# Tuning a minibinder against a CoA-binding domain, swap by swap

The target was a CoA-binding domain-containing protein from Bacteroidota, or possibly one domain of it.

Target sequence: MKKTTLVIGASLNESRYSNKAIRLLVENEINTLAIGIKEGEVSDVHICVEKELFENIDTVTLYINPIIQKGYYDYILSLKPVRVIFNPGTENNEFIEILKSNNILVEEACTLVLLSTNQYN

Starting minibinder: MSRLQRLMAELLLIFQRNSGANSRDAARLYQLLDDGDDRAAEAFAGEFAGRMSGSTWRRFERLLDEYFEEWREANR

Predicted structure:
């Protein structure tokens, strides 16, 4: 059964790492969902602008800074993901402790490196 | 998987496993490889050369040269 990844901080700008991440996730045949500030599509993945009630999220990968993350704490917890990945520049000790106390795995890593090296799982 | 993708994977794995690099260091190397910045990639990885065996570093350097040759061909 394919595991689903939700990209938060998705961008239509191809130079942004969140855009590259969506493209590489799709290339690796990973079910991919996306939330960002501007609606559109990247590799046939629709970027939602609202906090949609997605189900069966295995991994949330963050491309939003800690300030913006504060508005996402409850939403991400409600998704009950197995893992949250903090990409470089998104590390947030407060949220990391919240996630750990809710038995959610935390990984401080670059999603693109994990995908490129077959470490994403 | 393209040859460029395979070379990048091998470079990142050698780096992660042999250099004492953390996840930020690995992300930095990824960025330099993806941007095609051979001088910056060589300089950055070189900061970690002393943590590798001599044979591992020589293999890494050869692969890095191969990667950027392939990168330049792909971006003609």
């Amino acid at each position: 059964m394919k595991k689903t990844t939700l990209v938060i901080g998705a961008s239509l700008n191809e130079s942004r790492y969140s855009n590259k991440a969506i493209r590489l996730l799709v290339e690796n045949e990973i079910n991919t969902l996306a939330i960002g500030i501007k609606e559109g599509e990247v590799s046939d993945v629709h970027i939602c602008v609202e906090k949609e009630l997605f189900e069966n999220i295995d991994t949330v990968t963050l491309y939003i800074n800690p300030i913006i993350q504060k508005g996402y704490y409850d939403y991400i917890l409600s998704l009950k993901p197995v893992r949250v990945i903090f990409n470089p520049g998104t590390e947030n000790n407060e949220f990391i402790e919240i996630l750990k106390s809710n038995n959610i795995l935390v990984e401080e890593a670059c999603t693109l490196v994990l995908l490129s090296t077959n470490q994403y799982n | 998987m393209s040859r460029l993708q395979r070379l990048m994977a091998e470079l990142l794995l050698i780096f992660q496993r042999n250099s004492g690099a953390n996840s930020r260091d690995a992300a930095r190397l990824y960025q330099l490889l993806d941007d095609g910045d051979d001088r910056a990639a060589e300089a950055f990885a070189g900061e970690f050369a002393g943590r590798m065996s001599g044979s591992t570093w020589r293999r890494f350097e050869r692969l890095l040269d191969e990667y950027f040759e392939e990168w330049r061909e792909a971006n003609r």

Nothing here rests on binding measurements; every structure and outcome is a computed prediction.

## Step 1: M1K and G46A

The binder's M1, in the loop at the start of the chain, became lysine, and G46, in helix 3, became alanine. Neither original residue had a consistent contact with the target. Together, the swaps were predicted to boost binding, and both were kept.

K1 formed a hydrogen bond with the target's N118, while A46 stayed out of the interface. The new bond is a plausible cause, but alanine also tends to stabilize a helix better than glycine, so neither swap can take sole credit.

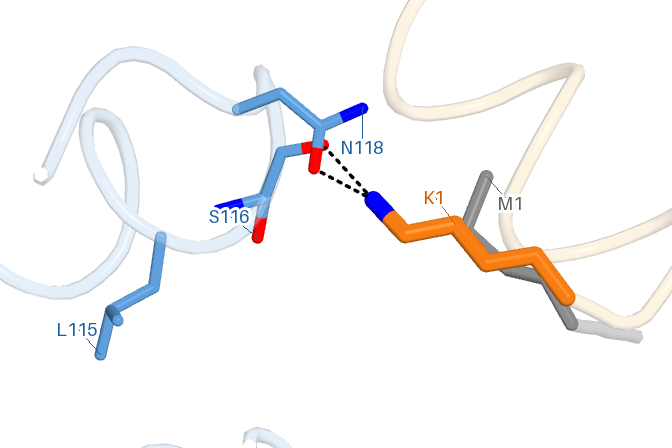
M1K near the target's L115, S116 and N118, with the old side chain in gray, the new one in orange and target residues in blue. These views use one predicted model apiece and draw its polar contacts as dashes; the text goes by what most predictions agree on, which may be fewer bonds.

## Step 2: K1I and A27I

Isoleucine replaced both K1, which bonded to the target's N118, and A27, a helix 2 residue resting against the target's C110. Predicted affinity fell sharply, and the swaps were dropped.

The model could no longer place the binder with confidence, so there were no reliable contacts to read. Isoleucine's side chain cannot make lysine's hydrogen bond, and its branched shape may have been too bulky at position 27. Either could have contributed.

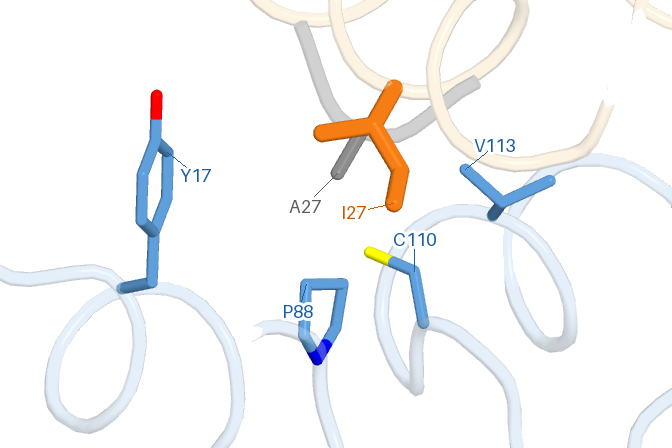
A27I with the target's Y17, P88, C110 and V113.

## Step 3: L13Y

In the binder's helix 1, L13 lay against the target's T117. With tyrosine there, the design was far less likely to bind, by the model, so leucine stayed.

Although larger, Y13 only grazed T117. Leucine probably fits against the threonine's methyl group in a way that a long, rigid ring cannot easily copy.

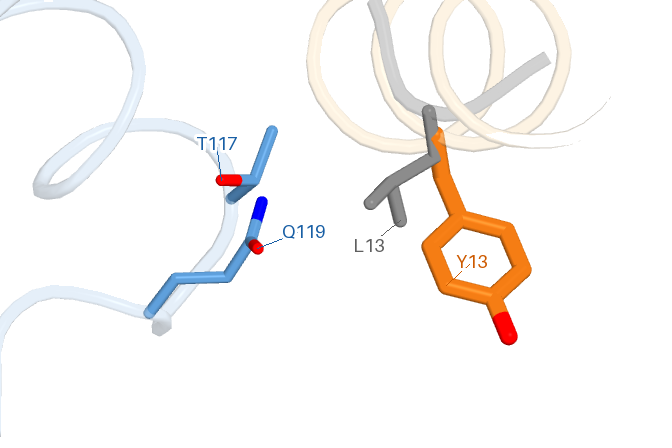
L13Y beside the target's T117 and Q119.

## Step 4: Q31M

The binder's Q31, in helix 2, leaned on the target's Y17 and hydrogen-bonded to it. Swapping it for methionine raised predicted affinity, and this became the best design so far.

M31 gave up the hydrogen bond but nestled against both Y17 and K20 of the target. A flexible, nonpolar side chain likely suits the surface formed by an aromatic ring and a lysine's hydrocarbon stem. Other contacts shifted too: the binder's A27 reached the target's Y17 and its Y30 reached S116, while its R24 lost a salt bridge to the target's E91.

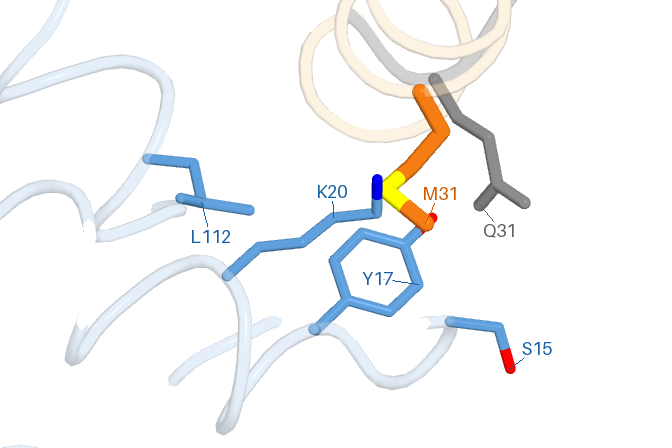
Q31M among the target's S15, Y17, K20 and L112.

## Step 5: S23Y

Tyrosine replaced S23, a small helix 2 residue that at this point touched the target's A109. The result was more likely to bind, by the model, and Y23 was carried forward alongside K1, A46 and M31.

The tyrosine spread across the target's P88, E91, E108 and A109 and made a hydrogen bond to E91. The binder's R24 also recovered its salt bridge with E91, although A27 lost touch with the target's Y17. The gain probably came from covering a patch that serine was too small to span, with a ring suited to proline and a hydroxyl suited to glutamate.

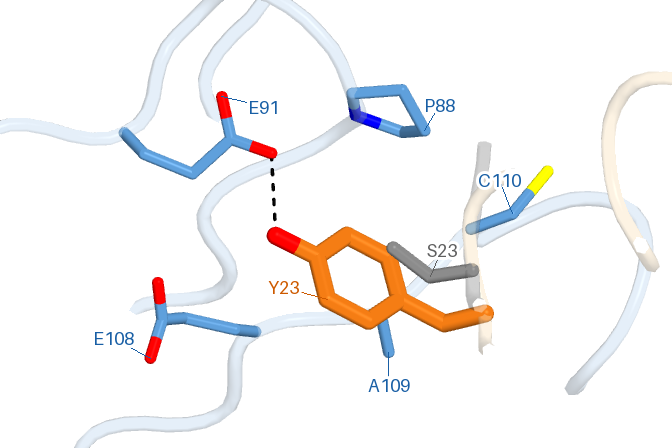
S23Y with the target's P88, E91, E108 and A109.

## Step 6: K1R

The binder's K1, by now hydrogen-bonded to the target's N118 and the backbone of S116, was swapped for arginine. Predicted affinity hardly moved, and lysine was retained.

R1 kept those bonds and added others to the target's N28 and the backbone of L115. Extra hydrogen bonds at a flexible chain end may be worth little, since they compete with water and restrict motion.

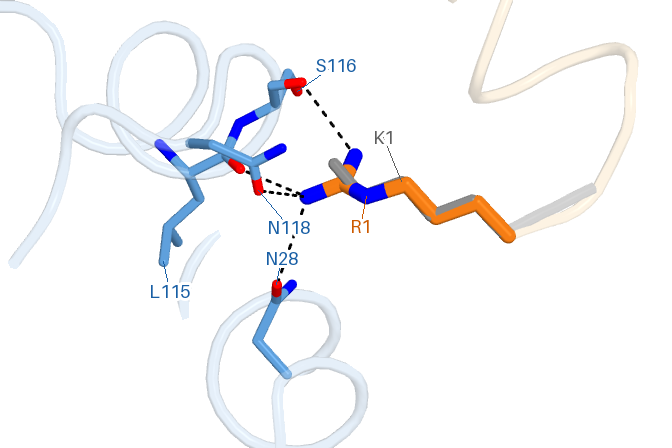
K1R near the target's N28, L115, S116 and N118.

## Step 7: L13K and A27L

This step put lysine in place of L13, which touched the target's T117, and leucine in place of A27, which touched the target's C110. The pair was predicted to diminish binding greatly and was discarded.

K13 still lay against T117, and L27 met the target's Y17 and P88 as well as C110, but the binder's Y23 no longer rested on E91. Leucine may have wedged helix 2 out of its preferred position, or a charge at position 13 may have been costly to shield from water. This step could not separate the two.

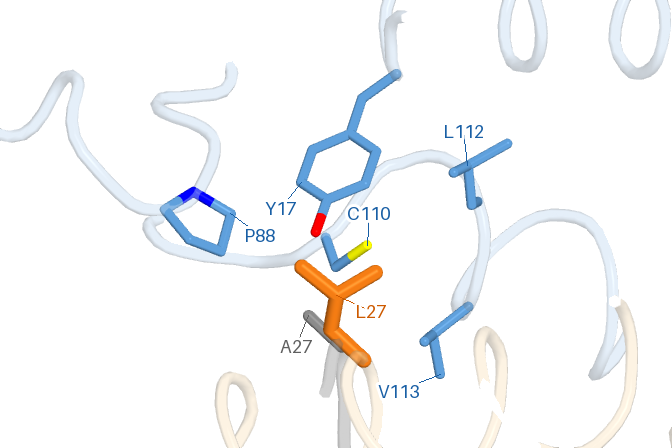
A27L among the target's Y17, P88, C110, L112 and V113.

## Step 8: A27G

Glycine at binder position 27 removed the methyl group with which alanine met the target's C110. By the model, the design was about as likely to bind as before, and A27 remained.

G27 made only faint contact with the target's Y17, C110 and V113. Alanine's methyl group therefore seemed to add little, which suggests that being small matters more here than making a contact.

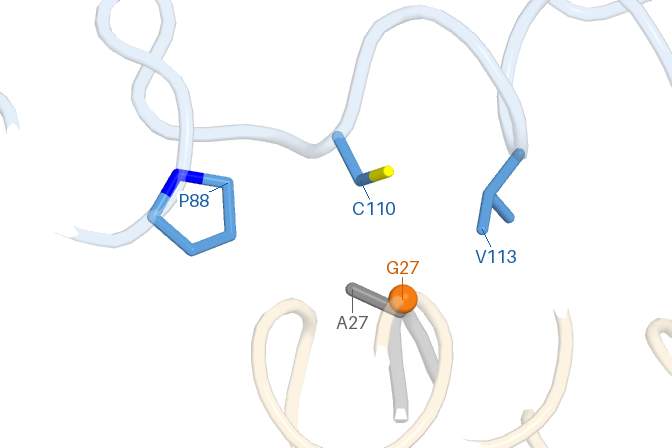
A27G facing the target's P88, C110 and V113.

## Step 9: L13Y and D35E

Tyrosine again replaced L13 next to the target's T117, this time together with glutamate at D35, a helix 2 residue that just brushed the target's K20. Predicted affinity fell, and neither swap was adopted.

Neither Y13 nor E35 held a lasting contact with the target. Given the result for L13Y alone in step 3, the lost fit against T117 is the likelier cause. The milder drop does not show that E35 helped, because the rest of the binder had changed in between.

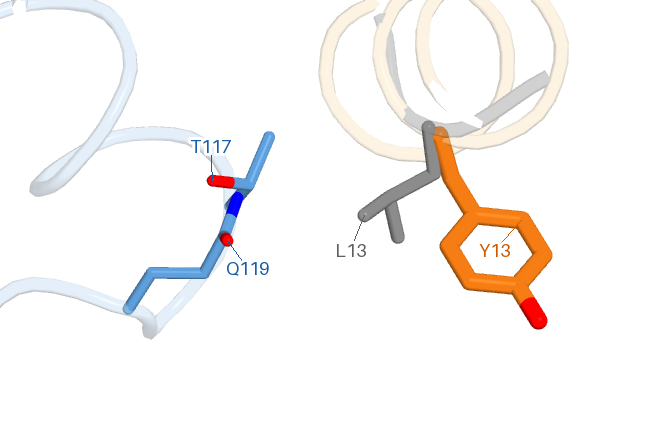
L13Y with the target's T117 and Q119.

## Step 10: A26F

The binder's A26, in helix 2, sat against the target's V113 and was swapped for phenylalanine. The model rated this design far less likely to bind, so alanine stayed.

No trustworthy arrangement of the complex emerged. If a methyl group already reaches V113, there is probably no room for a phenyl ring without pushing the helix off the target.

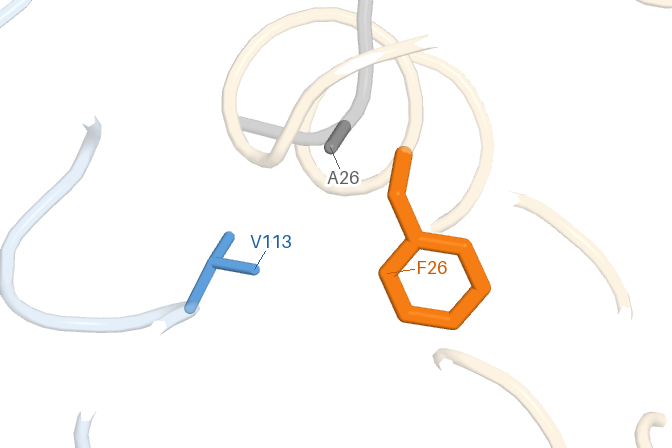
A26F beside the target's V113, with the variant overlaid on the earlier design's pose.

## Step 11: Q16R and Y23V

Arginine replaced Q16, a helix 1 residue hydrogen-bonded to the target's Q119, and valine replaced Y23, which covered the target's P88, E91, E108 and A109. These swaps were predicted to diminish binding and were set aside.

R16 only skimmed the target's V113 and Q119. V23 touched P88, A109 and C110 but reached neither glutamate. Elsewhere in the binder, R24 lost its salt bridge to E91 and A26 came away from V113, while A27 gained contact with the target's Y17. Each swap gave up a hydrogen bond, so both may have played a part.

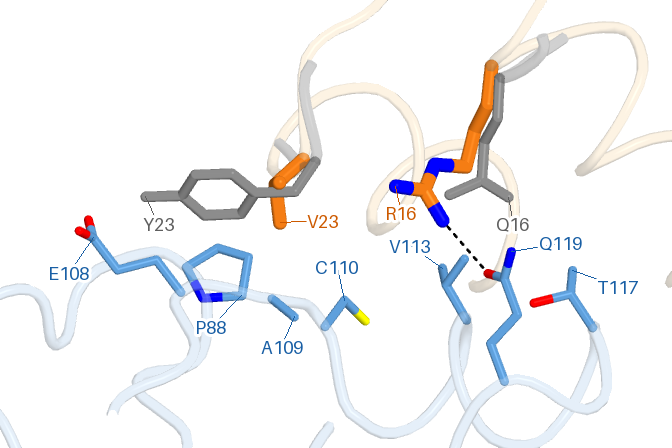
Y23V and Q16R with the target's P88, E108, A109, C110, V113, T117 and Q119.

## Step 12: Y30F

Y30, in the binder's helix 2, rested on the target's L112. Swapping it for phenylalanine left predicted affinity essentially level, and the best design so far kept its tyrosine.

F30 still met L112 and also touched the target's S116. The ring apparently did the useful work against this leucine, with little help from the hydroxyl.

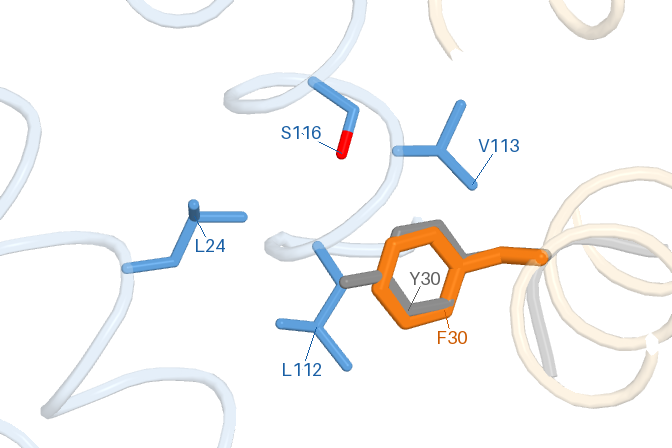
Y30F near the target's L24, L112, V113 and S116.

## Step 13: M31Y

Tyrosine took the place of the binder's M31, which lay along the target's Y17 and K20. The swap was predicted to make little difference to binding, and methionine stayed.

Y31 held on to Y17 and traded K20 for the target's C110. This site seems to accept different large, mostly nonpolar side chains that can lie against Y17.

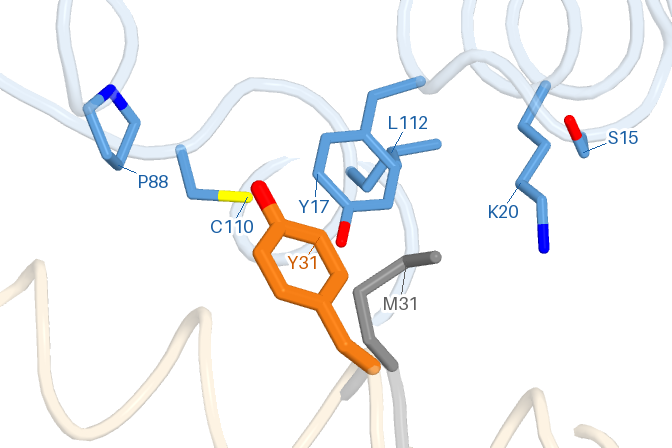
M31Y among target residues including Y17, K20 and C110.

## Step 14: R24E and A27L

In helix 2, R24 touched the target's P88 and formed a salt bridge with E91, while A27 sat on the target's C110. They became glutamate and leucine, respectively. Predicted affinity fell steeply, and the best design so far was unchanged.

E24 still touched P88 but placed a negative charge near E91, probably turning attraction into repulsion. L27 again met Y17, P88 and C110. Crowding was also a suspect, since every design with a bulkier residue at position 27 had fared badly, though always with a second swap present.

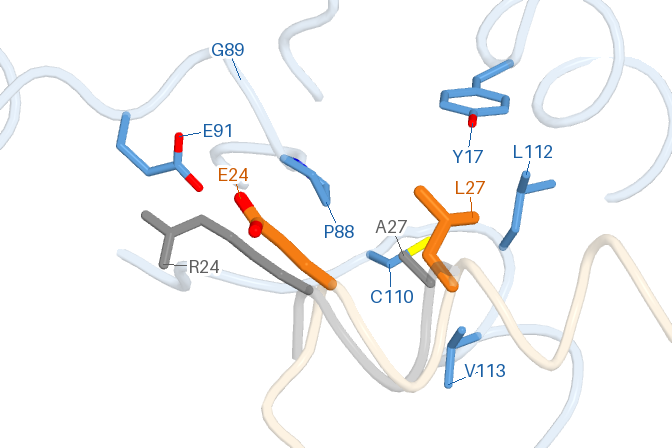
A27L and R24E with target residues including Y17, P88, E91 and C110.

## Step 15: K1A and L13F

Alanine replaced K1, which bonded to the target's S116 backbone and N118, and phenylalanine replaced L13 beside the target's T117. This design was less likely to bind, by the model, and was not kept.

A1 made no stable contact. F13 still lay against T117, but the binder's nearby Q16 lost its hydrogen bond to the target's Q119. The decline could reflect the missing lysine bonds, a ring that disturbed its neighbours, or both.

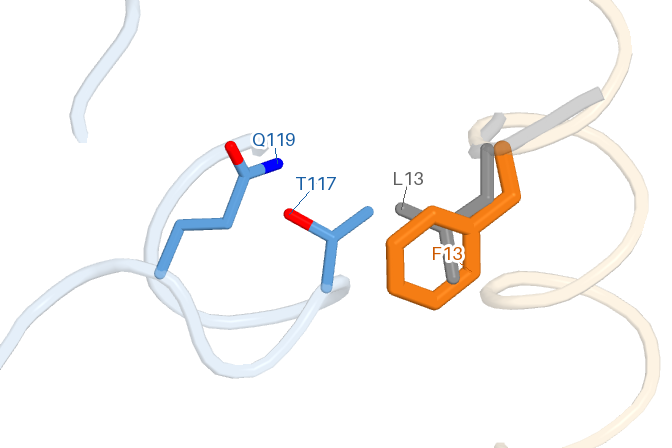
L13F next to the target's T117 and Q119.

## Step 16: Y23K

Lysine replaced the binder's Y23, which spanned the target's P88, E91, E108 and A109 and hydrogen-bonded to E91. The swap was predicted to diminish binding severely, so tyrosine remained.

K23 formed salt bridges with E91 and E108 and lay against E108 and A109, but it no longer covered P88. Salt bridges on a protein surface often gain little over contact with water, and here they apparently could not make up for the broad fit of the ring.

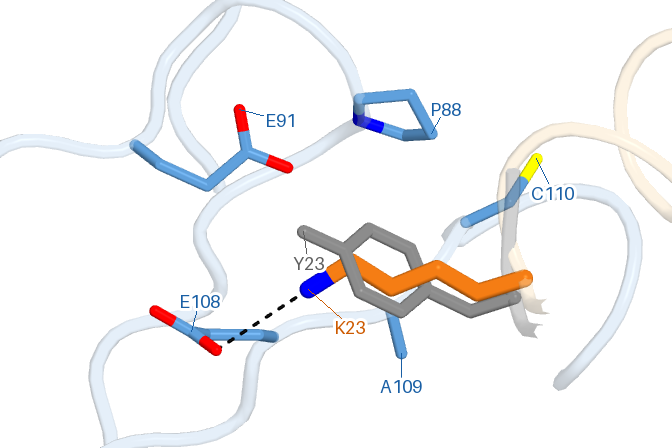
Y23K with the target's P88, E91, E108 and A109.

## The best design

The best design overall came from step 5 and carried M1K, S23Y, Q31M and G46A. By the model, it was far more likely to bind than the starting design, and its interface was predicted with confidence.

Final sequence: KSRLQRLMAELLLIFQRNSGANYRDAARLYMLLDDGDDRAAEAFAAEFAGRMSGSTWRRFERLLDEYFEEWREANR

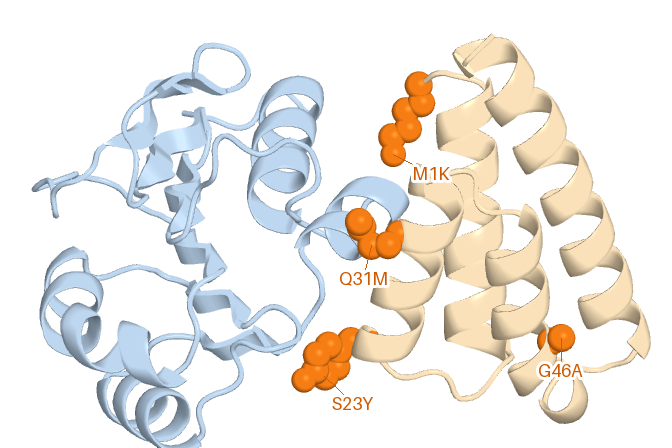
The whole final complex, with the target in pale blue, the binder in pale orange and the side chains that differ from the start as orange spheres.

## What this target wants from a binder

The predictions favor a helix 2 with large side chains on either side of a low-profile middle. The clearest gains came from tyrosine at binder position 23, covering the target's P88, E91, E108 and A109, and methionine at 31, against the target's Y17 and K20. Tyrosine served about equally at 31, and either tyrosine or phenylalanine suited position 30, over the target's L112. In between, the predictions favor small residues facing the target's V113 and C110: alanine at 26, and alanine or glycine at 27.

Around this core, the binder's L12 and L13 lay against the target's T117, and its R24 and D34 formed salt bridges with the target's E91 and K20. The binder's Q5 and Q16 hydrogen-bonded to the target's E27 and Q119, and lysine or arginine at position 1 reached the target's S116 and N118. Of these, Q5, L12 and D34 were never varied, and Q16 and R24 changed only in paired swaps, so their individual worth is uncertain.

The predictions argue most directly against tyrosine at binder position 13, lysine at 23 and phenylalanine at 26. Paired swaps also caution against bulk at 27 and a negative charge at 24. Overall, they favor side chains that match the shape of the target's surface over those that simply add hydrogen bonds or salt bridges.